Side-chain swaps in a minibinder for an Acinetobacter apis protein

The target is the polyketide cyclase / dehydrase and lipid transport protein of Acinetobacter apis, or possibly one domain of it.

Target sequence: MGIQAKRLESDVWSRLMIQVLKNLVHHMKKHLFSATINTQVIIDRPCDQVWQHFQSVSSHPHWNHFLHFDRFPTQVDEQISVTLNHHQHTFKMTPQVTQFSEGLLAWKGKLFIHGLFNGYHQFKCQAINKNSTLFTQSEYFSGLLVPLFYRQVIQPTQAHFEQMNHAFKHYLESHH

Starting binder sequence: DDDFVIEIMKLLMELNNNEDDPEKVKEIAQELKRKAKDERDSSDDKRMKFGAAVLEIILSILLS

A model of the two together, with the target as the first chain:
Amino acid sequence: MGIQAKRLESDVWSRLMIQVLKNLVHHMKKHLFSATINTQVIIDRPCDQVWQHFQSVSSHPHWNHFLHFDRFPTQVDEQISVTLNHHQHTFKMTPQVTQFSEGLLAWKGKLFIHGLFNGYHQFKCQAINKNSTLFTQSEYFSGLLVPLFYRQVIQPTQAHFEQMNHAFKHYLESHH
Amino acid sequence: DDDFVIEIMKLLMELNNNEDDPEKVKEIAQELKRKAKDERDSSDDKRMKFGAAVLEIILSILLS
């Protein structure tokens, strides 16, 4: 095995070790400084009707007491004004839309600077059949302040989403 | 403490909302740093101390 072959073999080991280290750092970030909330509800209504009502901001005061839109977004990269009710506190934010299509709305928010505390929120409607819809609401939190906010902000978000989803289901199934 | 976490979130949101006003950003950052230092010094909770320490470091850099 010549000098060239030893150098190539050493380079391969170096790249493998770097990749292993990158994977370990990624795994630690994913488990220590991130959290995911996934909620869903089945609504016994056609998917296009569920999404149409979700887009109708004028209907929201009848069922949505958690998360107020000033207007429904129309495109990716748009910044919208959102007001969150968390217990007895109101928080105003201006997230940026990252996904927008029929049955899908996602946005990204950050607290102060990127990497400190970021939220990636998604709403999705998927047809189960012609008369039934799976409505999904999820959030991915990441950043250095995830441990600080975990018990008092992140964990209660599960219940907030579930309450909102149930209220929306009830509203649609009762009168629409 | 509920009060500390909620106050930090409110002040960080105020930083977002005032990013174009350097004197306001400085005032809010100074208040945040003071609250973080007080919490780091007094708390027995590892998560609170870690978050407070992170805030102190970042705000010190911002204010330097």
């Amino acid at each position: 095995m010549g000098i060239q072959a030893k150098r190539l073999e050493s380079d391969v080991w170096s790249r493998l070790m770097i990749q292993v280290l990158k994977n370990l750092v990624h795994h630690m970030k994913k488990h220590l400084f991130s959290a995911t909330i996934n909620t869903q509800v089945i609504i016994d209504r056609p998917c296009d009707q569920v999404w149409q009502h979700f887009q109708s901001v004028s209907s929201h005061p009848h069922w949505n007491h958690f998360l107020h839109f000033d207007r429904f977004p129309t495109q990716v990269d748009e910044q919208i004004s959102v007001t969150l009710n968390h217990h007895q506190h109101t928080f105003k934010m201006t997230p940026q839309v990252t996904q927008f299509s029929e049955g899908l709305l996602a946005w990204k928010g950050k607290l102060f600077i990127h990497g400190l505390f970021n939220g990636y929120h998604q709403f999705k409607c998927q047809a189960i059949n012609k008369n039934s819809t799976l409505f999904t609401q999820s959030e991915y939190f990441s950043g250095l302040l995830v441990p600080l906010f975990y018990r008092q902000v992140i964990q209660p978000t599960q219940a907030h989403f579930e309450q909102m989803n149930h209220a929306f289901k009830h509203y649609l199934e009762s009168h629409h | 403490d509920d009060d500390f976490v909620i106050e930090i979130m409110k002040l960080l949101m105020e930083l977002n909302n005032n990013e174009d006003d350097p004197e306001k950003v400085k005032e809010i950052a100074q208040e945040l740093k003071r609250k973080a230092k007080d919490e780091r010094d007094s708390s027995d909770d590892k998560r609170m101390k870690f978050g407070a320490a992170v805030l102190e470091i970042i705000l010190s850099i911002l204010l330097s």

All structures and binding effects described here are computed predictions, not measurements.

What happens with D2R, in the loop at the binder's N-terminus?

Result: The mutant is a poorer predicted binder. D2 touches and hydrogen-bonds to the target's Q152, while arginine finds no lasting partner. Binder D45 gains a salt bridge to target R151, and binder M48 meets target L148, but these do not compensate. The lost hydrogen bond may explain the decline.

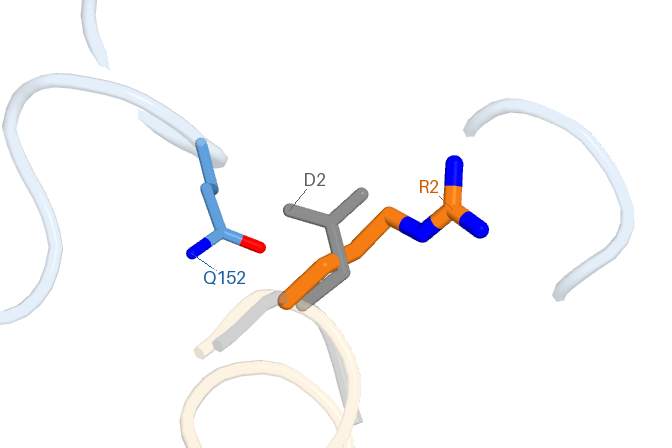
D2R beside target Q152, with the old side chain in gray, the new one in orange and target residues in blue. In every panel, a dashed line is a polar contact in that particular model; the discussion ignores those that don't recur across predictions.

How does L12Q, in the binder's first helix, fare?

Result: It is expected to be a much weaker binder, and cannot be placed reliably on the target. L12 lies against the target's L111, F112 and L116. Glutamine's polar amide is probably a poor match for these oily side chains.

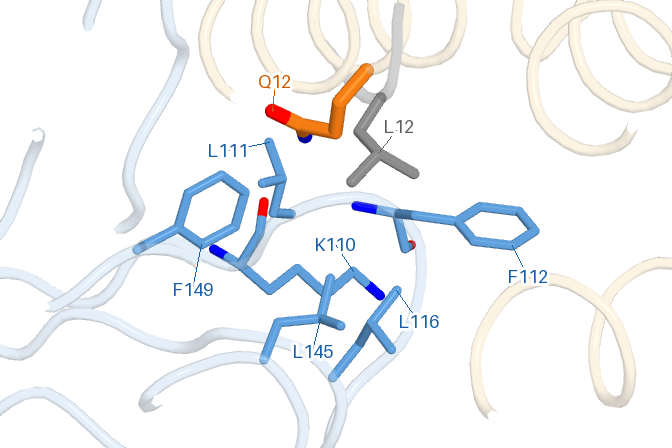
L12Q laid onto the earlier design's pose, with target L111, F112 and L116.

What comes of pairing F50L and L55F in the third helix?

Result: The pair is predicted to impair binding severely. In the working design, F50 meets the target's F33 and L55 meets its L145; the mutant has no trustworthy binding mode. Both sites stay hydrophobic, so shape seems to matter, though either swap could be responsible.

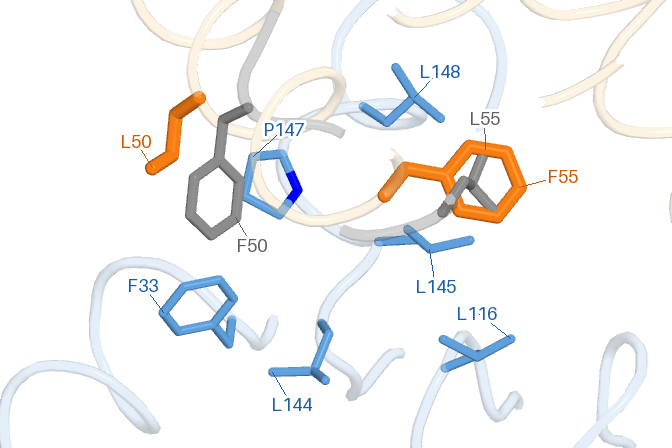
L55F and F50L with target F33, L144 and L145.

What do M13Q in the first helix and M48V in the third do together?

Result: They are predicted to be harmless, and the working design stays as it is. M13 rests on the target's F91 and L111. Glutamine keeps F91 and trades L111 for K92, hydrogen-bonding to its backbone, which may offset the lost hydrophobic contact. V48 settles against target L148, which M48 only grazes, and binder R47 loses touch with target R151.

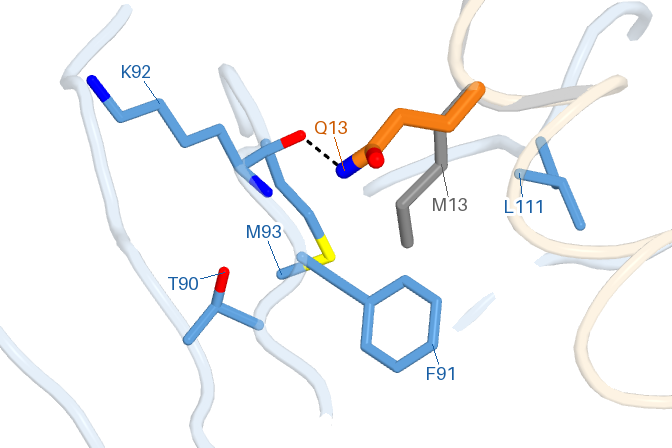
M13Q with target F91, K92 and L111.

How does the third helix respond to V54A with L55A?

Result: This mutant is far inferior by the score, and its placement is uncertain. V54 covers the target's L144 and L145, and L55 also leans on L145. Two alanines are probably too short to bury these leucines.

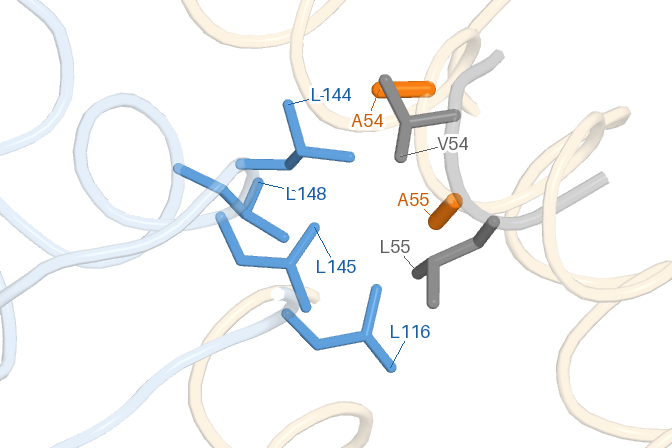
V54A and L55A with target L144, L145 and L148.

What is the effect of V5N, early in the first helix?

Result: The swap is predicted to be very harmful. V5 nestles among the target's L148, F149 and Q152, whereas asparagine keeps only the polar Q152. The two are similar in size, which suggests that the site needs a nonpolar surface.

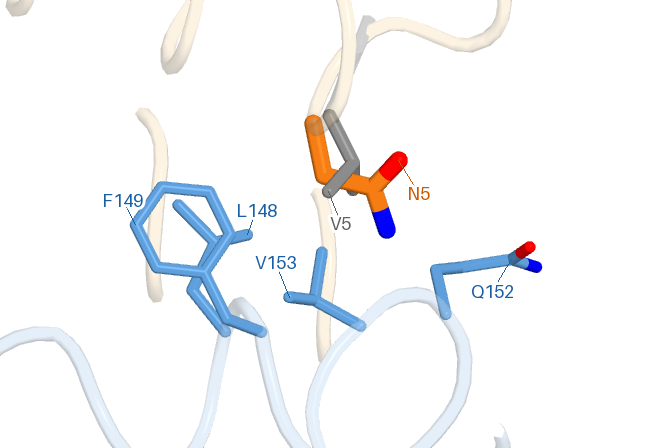
V5N with target L148, F149 and Q152.

What follows from N16L in the first helix plus V54M in the third?

Result: The mutant is a much poorer predicted binder, with no dependable docked structure. N16 touches the target's L111 and hydrogen-bonds to the backbone of its K110 and F112, bonds that a leucine side chain cannot make. Methionine may also fit target L144 and L145 less well than the compact V54. The two effects cannot be separated.

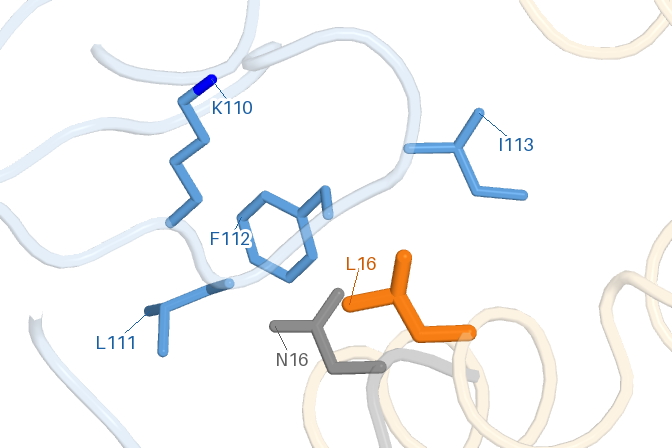
N16L with target K110, L111 and F112.

How do I8M and K10N, both in the first helix, turn out?

Result: Together they are predicted to impair binding greatly. I8 contacts the target's F149, but methionine holds on to nothing consistently. K10 lies along the target's H89 and F91 and hydrogen-bonds to H89, while the shorter asparagine reaches only F91. Either loss could matter, and a new contact between binder M48 and target L148 does not rescue the mutant.

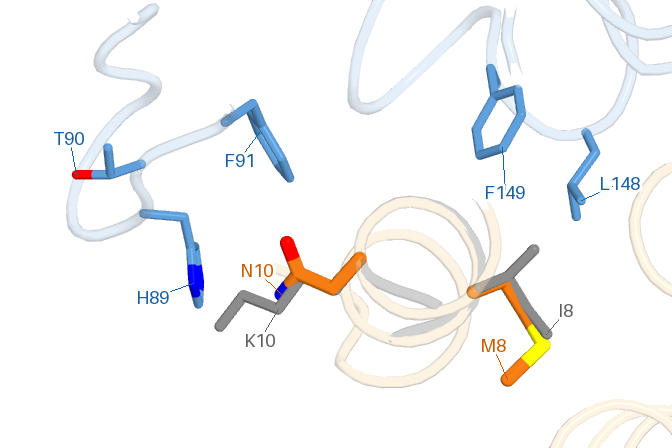
K10N and I8M with target H89, F91 and F149.

What about M9F in the first helix, combined with M48V?

Result: The mutant is expected to be a stronger binder and becomes the working design. F9 occupies the same pocket as M9, lined by the target's F91, L111, F117, F149 and V153. A rigid ring plausibly fills this aromatic-rich hollow better, though neither swap is tested alone. V48 again closes on target L148, and binder L12 and I58 gain contacts with target F149 and L116, respectively.

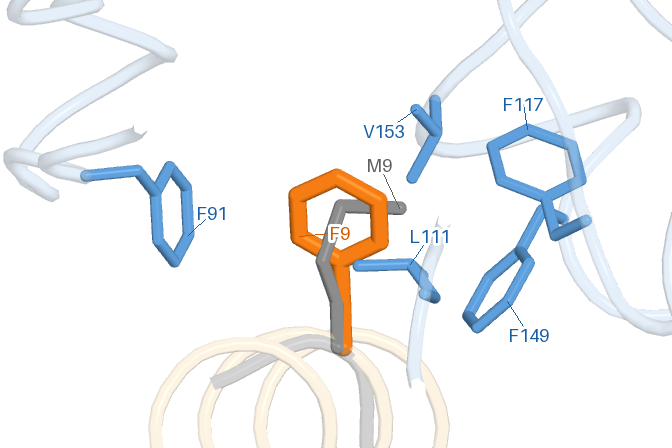
M9F, with the old binder laid onto the new pose, among target F91, L111, F117, F149 and V153.

What happens when L12H is joined by S64T, at the binder's C-terminus?

Result: The mutant is inferior by the score. Histidine leaves L12's target partners, L111, F112 and F149, for L116 and F117. Binder F9 and M13 both lose target L111, and binder V54 loses target L145, despite a new salt bridge from binder E19 to target K110. S64 only brushes the target's R7 and threonine has no regular partner, so the polar ring at position 12 is the likelier cause.

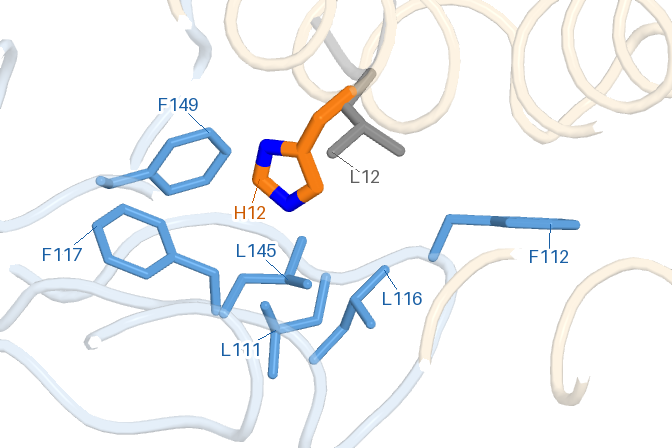
L12H with target L111, F112, L116, F117 and F149.

What does R47I do in the third helix?

Result: It is predicted to improve binding and joins the working design. Arginine and isoleucine both touch the target's P147, but arginine also holds a positive charge near the target's R151. Isoleucine presumably relieves that repulsion while keeping the nonpolar contact. The gain comes even though binder F4 slips off target L148.

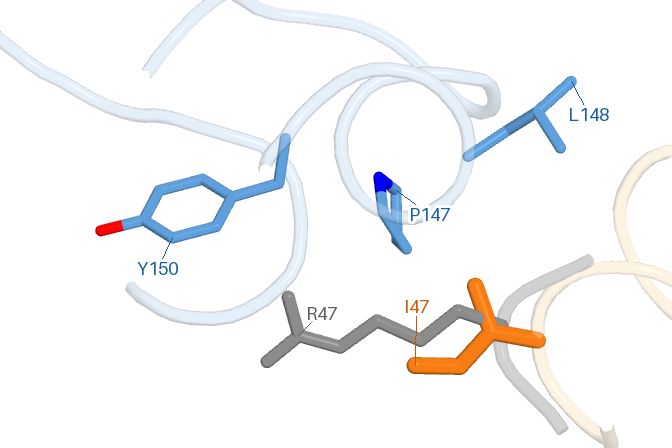
R47I with target P147, L148 and Y150.

How does D2T fare in the N-terminal loop?

Result: Predicted binding is essentially unchanged, and D2 stays. In the working design, D2 forms a salt bridge with the target's R151 and hydrogen-bonds to its Q152 through both side chain and backbone. Threonine gives up the salt bridge and backbone bond but still touches and hydrogen-bonds to Q152, so a negative charge appears optional here.

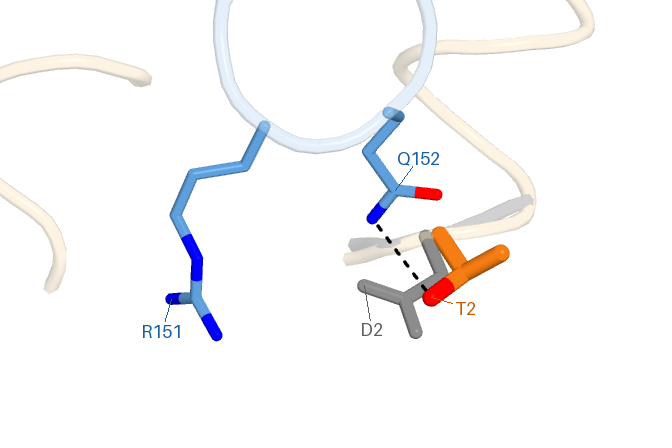
D2T with target R151 and Q152.

What comes of L12M and L55M, one in each contacting helix?

Result: The pair is predicted to be harmful. M12 keeps the target's L111 and F149 and reaches its L116 and L145, but lets go of F112. M55 meets target L145 just as L55 does, while binder I58 loses target I113. The wider reach does not pay, perhaps because flexible methionine is more costly to hold in place than leucine.

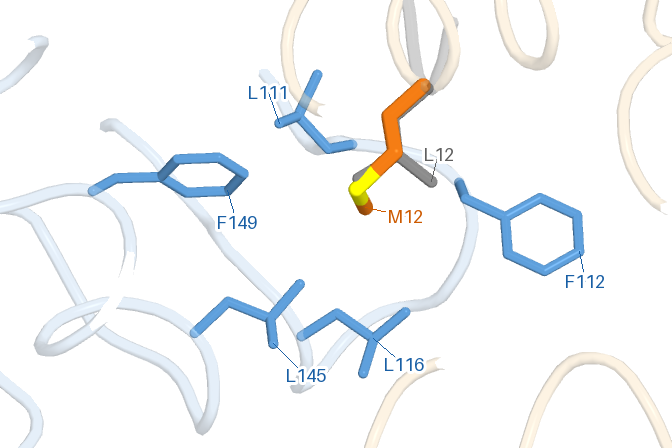
L12M with target L111, F112, L116, L145 and F149.

How do V5P and N16Q, at opposite ends of the first helix, work out?

Result: The mutant is superior by the score, and both swaps are carried forward. Proline keeps valine's contacts with the target's L148, F149 and Q152; it is nonpolar, and a helix's first turn often accommodates it. Q16 preserves the hydrogen bonds to the target backbone at K110 and F112 while shifting its side-chain contact from L111 to F112. Binder F4 regains target L148 and binder I6 reaches target Q152, as D2's side chain releases Q152 and L12 leaves F149. Neither swap can be credited alone.

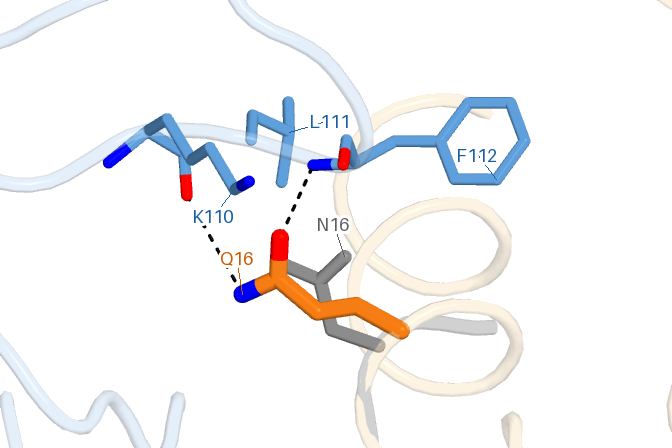
N16Q, with the old binder laid onto the new pose, beside target K110, L111 and F112.

What is the effect of Q16W together with I47M?

Result: The mutant is expected to be a far weaker binder. Tryptophan lies against the target's K110 and F112 but lacks glutamine's hydrogen bonds to their backbone. M47 retains isoleucine's contact with target P147, while binder V54 and I58 lose target L145 and I113. The missing hydrogen bonds are a plausible cause, since N16L also removes the amide, but both of those mutants carry a second swap.

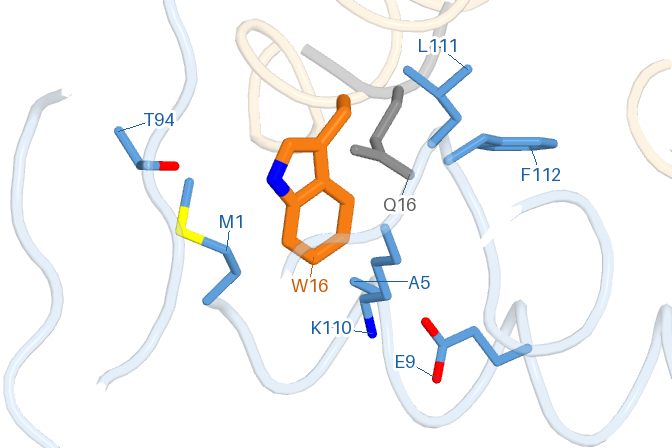
Q16W with target K110, L111 and F112.

What do D2L and F4V do near the binder's N-terminus?

Result: They are predicted to impair binding sharply. Position 2 loses its backbone hydrogen bond to the target's Q152 and meets its H89 instead. The small valine fails to replace F4 against target L148, which binder I8 and E39 now touch. In the third helix, F50, V54 and I58 lose target F33, L145 and I113, suggesting that the whole binder sits differently.

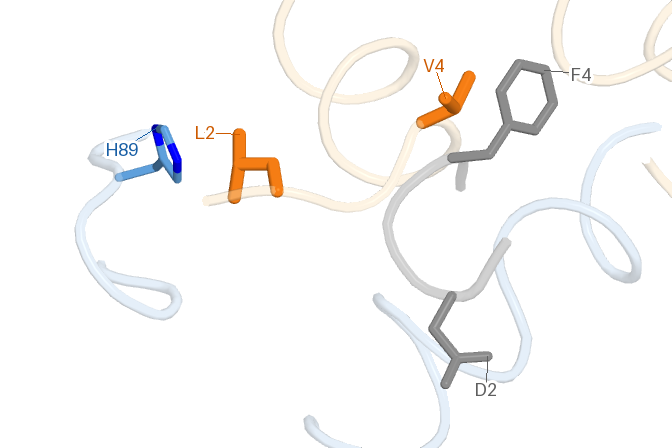
D2L and F4V, with the old binder laid onto the new pose, near target H89.

How does I57L, in the third helix, fare?

Result: It is predicted to be harmless but brings no clear gain, so I57 remains. Isoleucine has no persistent partner here. Leucine reaches the target's M17, but neighboring binder I58 loses target I113, and the two changes may cancel.

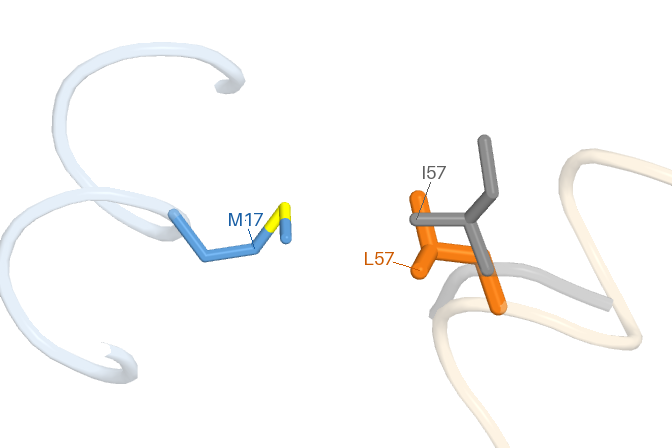
I57L with target M17.

What happens with F4M, at the start of the first helix?

Result: This mutant is a poorer predicted binder. F4 covers the target's L148, whereas methionine merely skims its Q152. Binder I8 takes up L148, among other small gains, but Q16 loses its hydrogen bond to target K110 and V54 loses target L145. The broad ring may help seat the binder, which would also fit the mutant containing F4V.

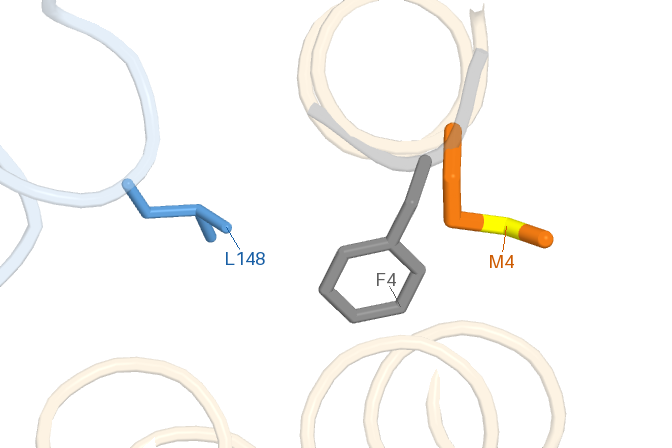
F4M with target L148.

And what of K10I, in the middle of the first helix?

Result: The mutant is about level by the score, and K10 is kept. Both side chains lie against the target's H89 and F91, suggesting that lysine's hydrocarbon stem matters more than its charge. Nearby, binder I6 trades contact with H89 for a backbone hydrogen bond to target Q152.

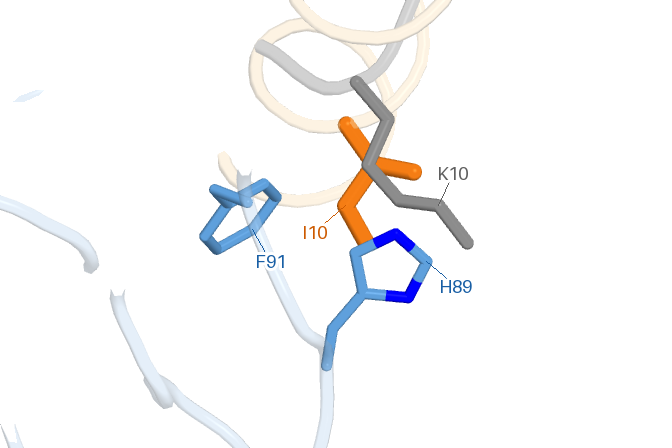
K10I with target H89 and F91.

The best design overall carries V5P, M9F, N16Q, R47I and M48V. It is a far better predicted binder than the starting design, and its interface is modelled with confidence.

Final binder sequence: DDDFPIEIFKLLMELQNNEDDPEKVKEIAQELKRKAKDERDSSDDKIVKFGAAVLEIILSILLS

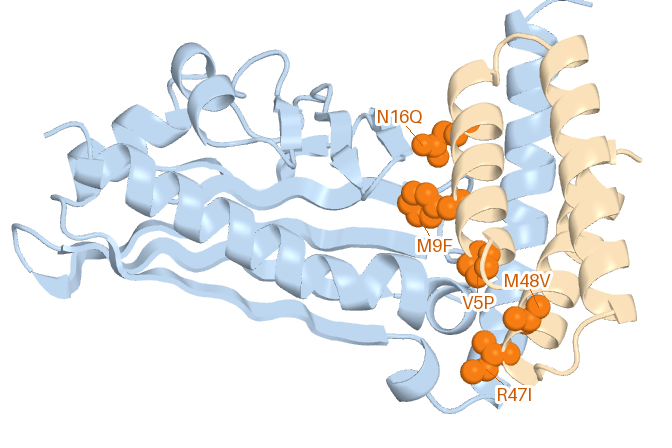
The final complex, with the target in pale blue, the binder in pale orange and side chains that differ from the start as orange spheres.

What, then, does this target want from a binder?

The predictions favor a mostly hydrophobic face built from two helices. On the first, they favor F9 in the pocket around target F91, L111, F117, F149 and V153, and leucine at position 12 against target L111 and F112. F4, a compact nonpolar residue at position 5, and I8 cover target L148 and F149. Position 16 does best with an amide, asparagine or glutamine, that can hydrogen-bond to the target backbone at K110 and F112.

On the third helix, they favor uncharged isoleucine at position 47 beside target P147, F50 against target F33, and V54 and L55 over target L144 and L145. The evidence for those last three comes only from paired swaps. There is more latitude in D2T, K10I and I57L, and apparently in M13Q.

The predictions argue against polar side chains at positions 5 and 12, arginine at positions 2 and 47 near the target's R151, replacing the ring at position 4, and shrinking positions 54 and 55 together. Being hydrophobic is not enough: every mutant that introduces methionine is a poorer predicted binder, although most of those carry a second swap.